The target was an SCP2 domain-containing protein from Archaea.

Target sequence: MPKLFSEEWVKEYMRLLNESEEYEQAAKDWEGDFLFVVEPDEGLTEPMYIYLDLYHGKARDGYMVKDPSQVNAAFEFRGKYSNWKKLLNGEIDPIKGLVTGKFKLRGNMAKVMRYAKAAKALVEVAQKVETELPE

Starting nanobody (VHH) binder, numbered sequentially rather than by an antibody scheme: QLQLVESGGGLVQAGGSMRLSCAASGTIIGFITGWHRQAPGKQRELVARILADITYYDDSVKGRFTISRDNTKNTVYLQMNSLKVEDTAVYYCAAIDQNIEDAGASKTYWGQGTQVTVSS

This is the structural model for those sequences.
Amino acid sequence: MPKLFSEEWVKEYMRLLNESEEYEQAAKDWEGDFLFVVEPDEGLTEPMYIYLDLYHGKARDGYMVKDPSQVNAAFEFRGKYSNWKKLLNGEIDPIKGLVTGKFKLRGNMAKVMRYAKAAKALVEVAQKVETELPE
Amino acid sequence: QLQLVESGGGLVQAGGSMRLSCAASGTIIGFITGWHRQAPGKQRELVARILADITYYDDSVKGRFTISRDNTKNTVYLQMNSLKVEDTAVYYCAAIDQNIEDAGASKTYWGQGTQVTVSS
């Protein structure tokens, strides 16, 4: 099983996402890449960055980023590691995360809100990745 | 440059109801919008927030207050029911722009406030 937010994890996530009919339908007109930022907190000492190129209901590319200054994504979704774990456990919803301030979005918020169903589907697919959680 | 103007405040008896409105000078679709309040001698505190159809309420107002918004009118509402003397405060409308690339990360736009006074 891949460790959470490893290169293997990202590749398995992309495979499941590209098989998801729910995501494909909800995001069929979406164009915009993402940088996901996992900020340090309990259990994580350095930030982690995940790039995803999301296009018309598919992930065309995805990988872990070592130097985020080399990435100019249209959107950035950022939060503490403990909140990321809650998101992936289904304890919080990505939109609720924004409302409560547990997550922050850089980019066109109005566009993301028009695709709120797709945003939820992205997270639901991530919850299905068989994952070894780091200690 | 988003400007927010509150209205609907005033005097009301305990147990009564009041509706506050917040008119924005432009679109609020991309903003987290909400209400804060500041009682005399206290710090401003969060009352409620809304983004799309997702809401958040402070525990002190849950079940009594309802936040809503009308994106076509760029207006945020706070329906306040079962009002208590401790709800007496100046109520401020807020709109939060979460573009973290801007100077100061996120930016909050504030209204001027509207007084709500609940008498016993």

All structures and effects described here were computed predictions, and none was measured in the laboratory.

## Variant 1: I32L

The replacement I32L in the binder's CDR1 was predicted to destabilize the complex. Although I32 had only grazed target helix residues L98 and V99, the leucine variant could not be placed reliably on the target. Because the two side chains are isomers, shape probably mattered more than hydrophobicity. The starting design remained the incumbent.

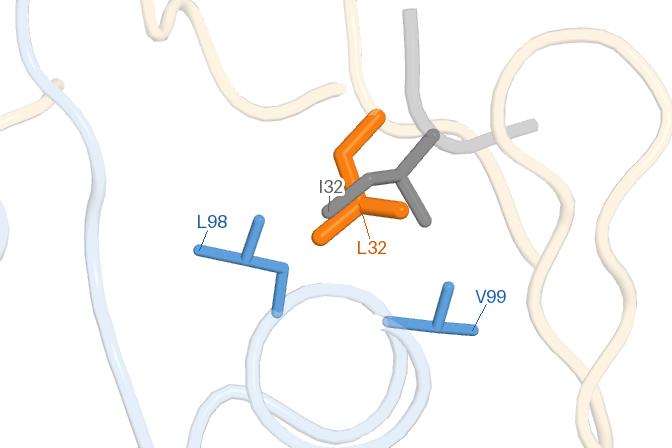
I32L beside target L98 and V99, with the old side chain in gray, the new one in orange and target residues in blue. Each close-up shows one of several predicted models, with close polar atoms joined by dashes; only those that persist from model to model count as bonds in the text.

## Variant 2: G30T

Predicted affinity fell with G30T, also in CDR1. The glycine had made marginal contact with target M109 and A110, and threonine left the binding mode uncertain. A β-branched side chain may have crowded this helix or restricted a loop conformation available to glycine. G30 was retained.

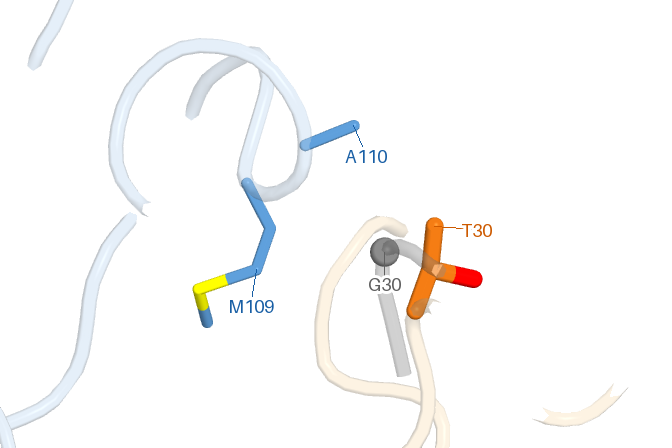
G30T near target M109 and A110.

## Variant 3: I29L

With I29L, predicted binding was essentially unchanged. Isoleucine and leucine both rested against target A110, suggesting that this small nonpolar contact in CDR1 was indifferent to where the side chain branched. The replacement was not carried forward.

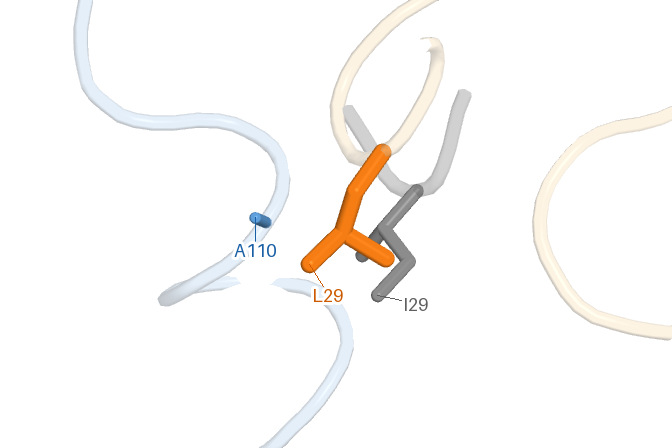
I29L next to target A110.

## Variant 4: I54V

The CDR2 replacement I54V was strongly favored by the calculation. Valine lay against the same target helix residues as isoleucine had, namely I95, K96 and V99, so no new partner accounted for the gain. Being one carbon smaller, it may have fitted this surface more easily while preserving the nonpolar contact. This variant became the incumbent.

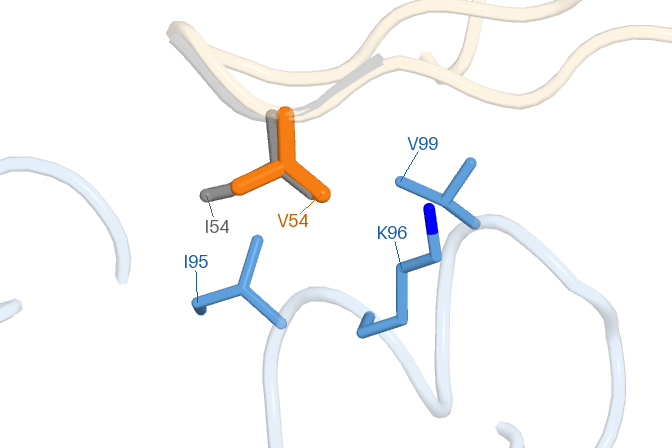
I54V with target I95, K96 and V99.

## Variant 5: L51R

The modelled interaction became much weaker with L51R in CDR2. The leucine had nestled among target I95, L98, V99 and M113, whereas the arginine variant had no dependable pose. Burying a charge in this wholly hydrophobic patch would be costly, a likely reason for the loss. The incumbent stood.

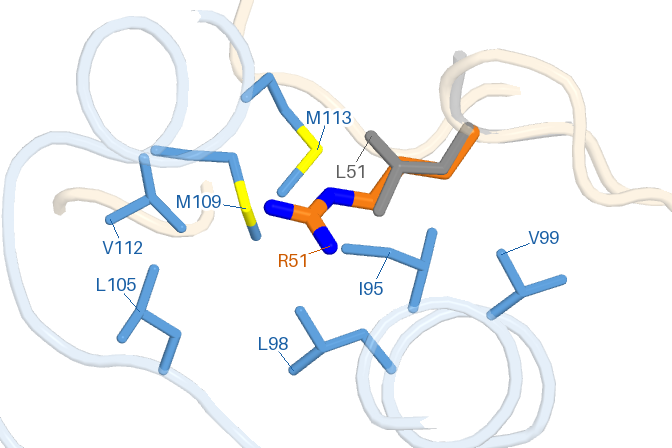
L51R, overlaid on the incumbent's pose, among target residues including I95, L98, V99 and M113.

## Variant 6: G30V

G30V greatly reduced predicted binding and was discarded. Valine packed against target A110, which glycine had only brushed, but binder I29 lost its own contact with A110 and binder L51 lost target I95. As with threonine, a β-branched residue appeared to fit poorly here, gaining a local contact at the expense of others.

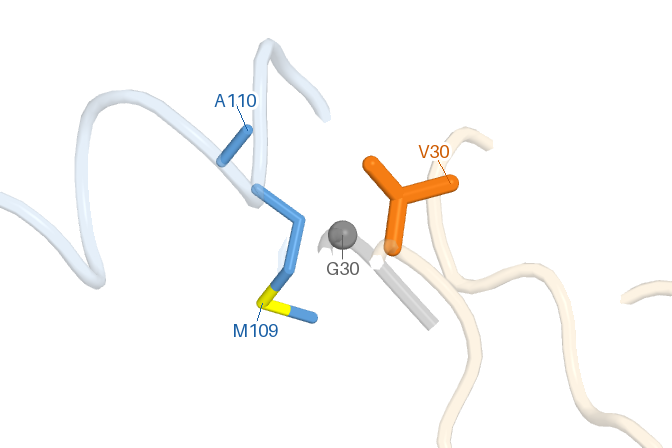
G30V beside target M109 and A110.

## Variant 7: L51Y+Y56N+Q98Y

The calculation strongly disfavored L51Y+Y56N+Q98Y. In the incumbent, L51 occupied the hydrophobic patch, Y56 leaned on target T100, and Q98 in CDR3 lay along target K104 while hydrogen bonding to the backbone of L105. The variant yielded no reliable complex and was set aside. With three contact sites altered together, the loss could not be assigned to any one.

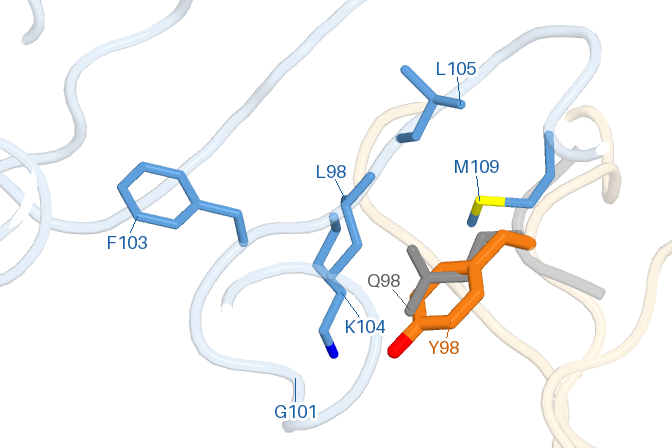
Q98Y and nearby target residues, including F103, K104 and L105.

## Variant 8: R49K+L51Y+V54M

Predicted affinity fell steeply with R49K+L51Y+V54M, all in CDR2. Binder R49 had hydrogen bonded to the backbone of target V99, while L51 and V54 covered that residue and its helical neighbors. No trustworthy pose emerged afterwards. Lysine's shorter reach or the added bulk of tyrosine and methionine could have spoiled the fit, but their effects were not separated. None was kept.

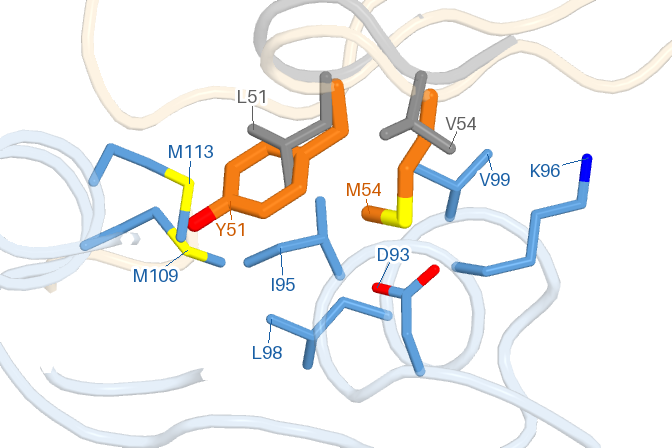
L51Y+V54M, overlaid on the incumbent's pose, with target residues including I95, K96, V99 and M113.

## Variant 9: I100E

The CDR3 replacement I100E left the modelled interaction about as strong as before. Isoleucine had scarcely reached target R106, and glutamate made no persistent contact with the target. A nearby opposite charge was thus not enough to produce a salt bridge, and the incumbent kept I100.

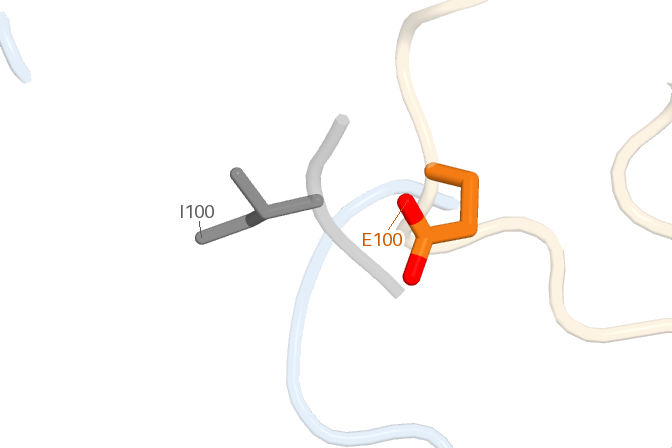
I100E, with the earlier binder overlaid on the new pose and no target residue close enough to draw.

## Variant 10: G30Y+T55V+I100V

Together, G30Y+T55V+I100V were predicted to stabilize the complex. Tyrosine turned the glancing contact of G30 into packing against target N108 and A110. Binder V55 kept threonine's main-chain hydrogen bond to target K96, and V100, like isoleucine, only skimmed target R106. Elsewhere, binder A52 gained contact with target M113, while L51 lost target I95. This comparison alone could not apportion the benefit, and all three replacements passed into the new incumbent.

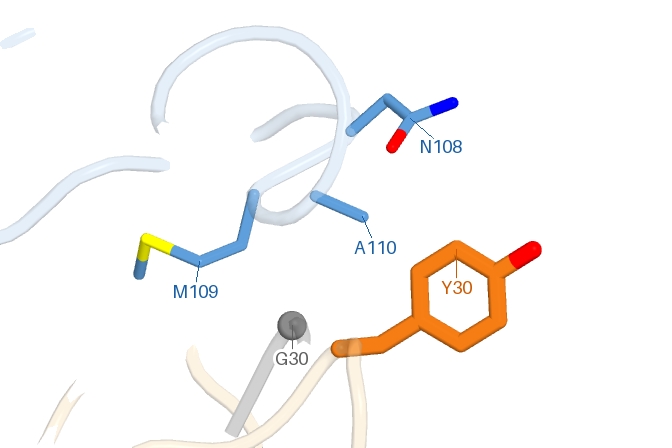
G30Y with target N108, M109 and A110.

## Variant 11: V100I

The reversion V100I sharply reduced predicted binding. Valine had been at the very edge of contact with target R106, yet restoring isoleucine left the binder without a well-defined position. Valine therefore mattered in this background and was retained. The contacts did not explain why, particularly as isoleucine and glutamate had earlier been interchangeable.

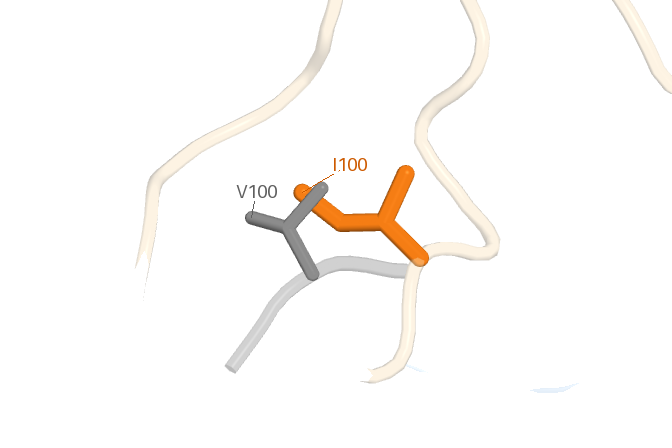
V100I, with no target residue near enough to be shown.

## Variant 12: A52G+V55T+V100I

A52G+V55T+V100I was predicted to destabilize the complex substantially and was not adopted. Glycine gave up the contact of A52 with target M113, T55 preserved the backbone bond to target K96, and I100 found no lasting partner. Binder Y30 and Q98 gained target M113 and M109, respectively, while binder I29, I32 and L51 lost target A110, M109 and L98. Since V100I had been damaging alone, the other two replacements were not necessarily harmful.

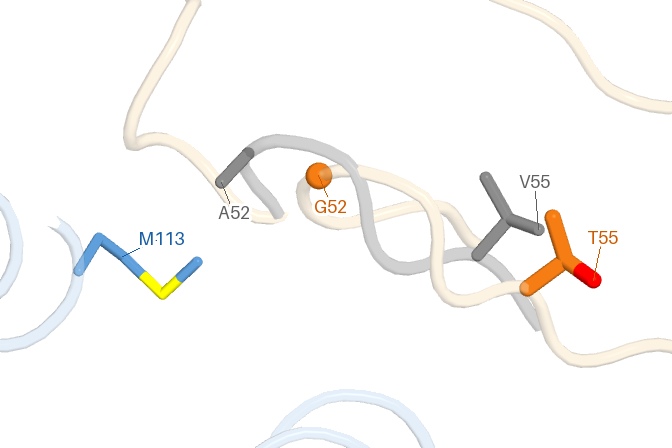
A52G+V55T shown with target M113.

## Variant 13: Q98R

Q98R made the modelled interaction far weaker. Glutamine had engaged a target strand, packing against K104 and hydrogen bonding to the L105 backbone, and with arginine no convincing arrangement was found. The longer side chain may have been unable to reproduce that bond, and its positive charge may have been repelled by target K104. Q98 stayed.

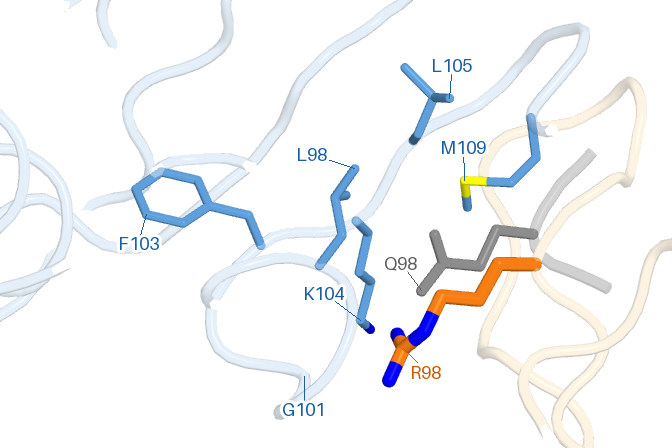
Q98R among target residues including F103, K104 and L105.

## Variant 14: V54E+Q98Y+G104D

A large fall in predicted affinity followed V54E+Q98Y+G104D. Binder V54 had covered target I95, K96 and V99, while Q98 and G104 held the strand, the latter through a backbone hydrogen bond to target K104. The variant's placement was unresolved. Charge on a mostly nonpolar surface, loss of the glutamine amide and reduced loop flexibility were all possible causes. The incumbent was unchanged.

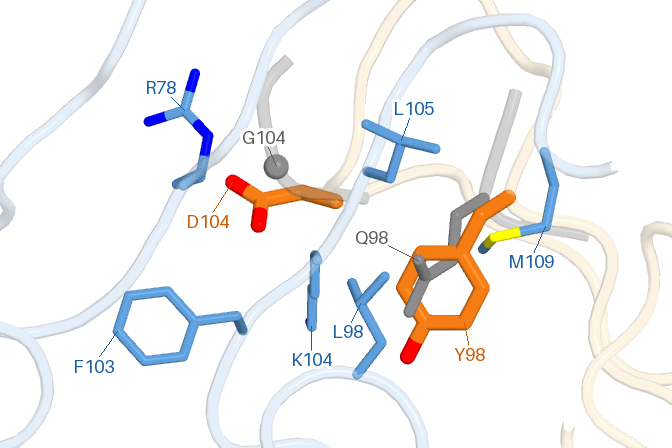
Q98Y+G104D with target residues including R78, K104 and L105.

## Variant 15: Y56D

Y56D in CDR2 was heavily disfavored by the calculation. Aspartate kept tyrosine's contact with target T100 and added a salt bridge to target K96, and binder R49 also gained contact with T100. However, binder I29 and I32 parted from target A110 and M109. The ion pair apparently did not compensate for losing the aromatic ring and the CDR1 packing, and Y56 was kept.

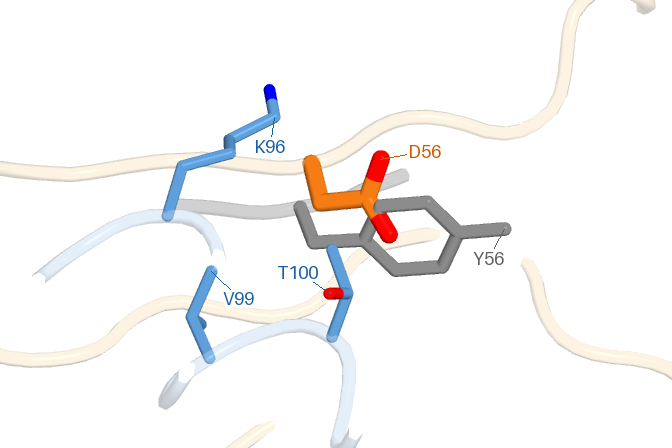
Y56D beside target K96, V99 and T100.

## Variant 16: R49T+L51G+S106K

Predicted binding was greatly reduced by R49T+L51G+S106K, which was rejected. Binder R49 had bonded to the target V99 backbone, L51 had covered target L98, V99, M109 and M113, and S106 in CDR3 had lightly touched target K104. The variant could not be positioned with confidence. Shortening two central CDR2 side chains seemed the likeliest cause, although repulsion between the new lysine and target K104 could not be excluded.

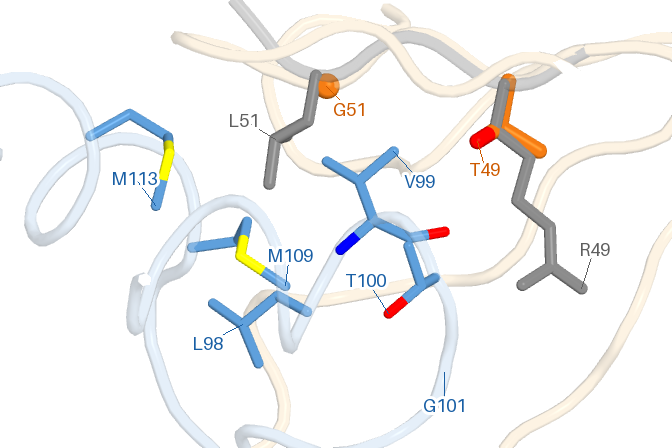
R49T+L51G, overlaid on the incumbent's pose, with target residues including L98, V99, M109 and M113.

## Variant 17: R49Y+I50F+G104A

With R49Y+I50F+G104A, the modelled interaction weakened severely. Binder R49 and G104 had supplied hydrogen bonds to target V99 and K104, whereas I50 had no consistent target contact. The variant's binding geometry was indeterminate. Tyrosine lacks arginine's guanidinium group, and phenylalanine or alanine might have distorted their loops, but no single cause was isolated. The incumbent held.

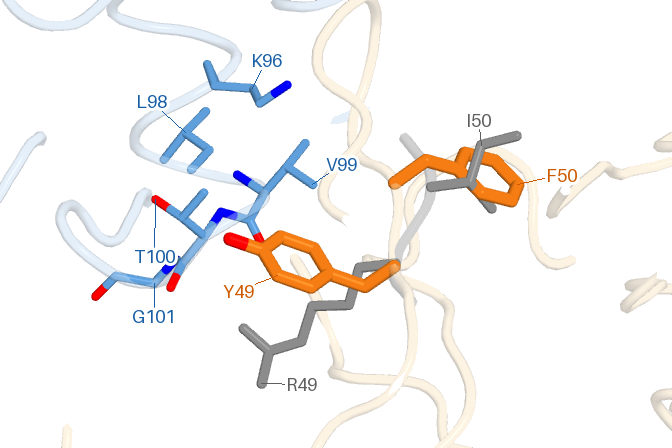
R49Y+I50F, overlaid on the incumbent's pose, near target residues including V99, T100 and G101.

## Variant 18: Y30G

Predicted affinity rose with the reversion Y30G, which entered the incumbent. Tyrosine's packing against target N108 and A110 gave way to faint contact with M109 and A110, so the contacts did not explain the gain. Together with G30T and G30V, the result suggested that CDR1 benefited from glycine's small size or backbone freedom. It also implied that variant 10 had improved despite its tyrosine.

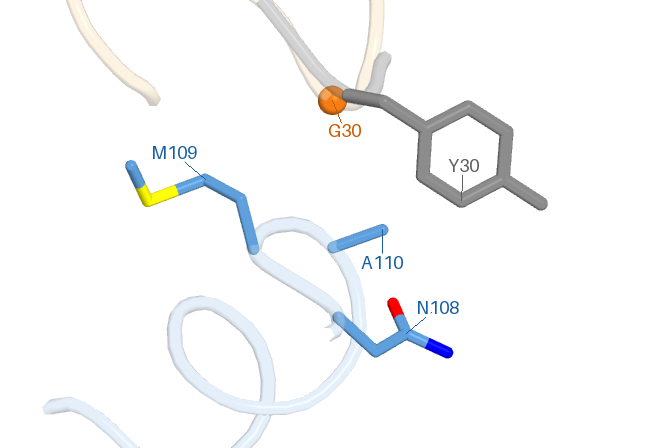
Y30G next to target N108, M109 and A110.

## The final design and the target's preferences

Variant 18 was the best design overall. It differed from the start by I54V+T55V+I100V, had a confidently modelled interface, and showed greatly improved predicted binding.

Final sequence: QLQLVESGGGLVQAGGSMRLSCAASGTIIGFITGWHRQAPGKQRELVARILADVVYYDDSVKGRFTISRDNTKNTVYLQMNSLKVEDTAVYYCAAIDQNVEDAGASKTYWGQGTQVTVSS

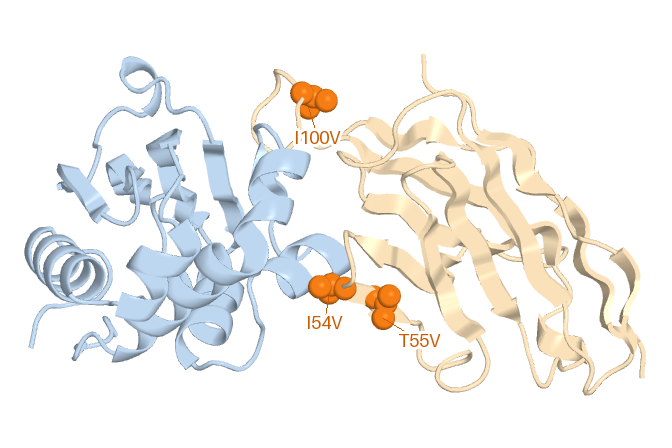
The whole final complex, with the target in pale blue, the binder in pale orange and side chains that differ from the start as orange spheres.

On the target's helices, the predictions favored closely fitted aliphatic side chains from CDR2: L51 against target L98, V99, M109 and M113, and valine rather than isoleucine at position 54 against target I95, K96 and V99. Around these, they favored binder R49 bonding to the target V99 backbone, an aromatic Y56 on target T100, and a main-chain bond from position 55 to target K96. In CDR1, glycine was preferred at 30 and isoleucine at 32, against target M109, while position 29 accepted isoleucine or leucine against target A110.

Along the target's strand and adjoining loop, the favored contacts were largely backbone hydrogen bonds made by CDR3. Binder Q98 and N99, both neutral amides, bonded to the main chain of target L105 and G107, and the backbones of binder E101 and G104 bonded to target R106 and K104. Valine was preferred to isoleucine at binder position 100, at least alongside Y30, for reasons that remained unclear.

The predictions disfavored β-branching at binder position 30, arginine at 51 or 98, and aspartate at 56, as well as every combination that replaced R49, L51 or G104. Overall, they rewarded compact nonpolar packing and preserved backbone hydrogen bonds over added bulk or charge.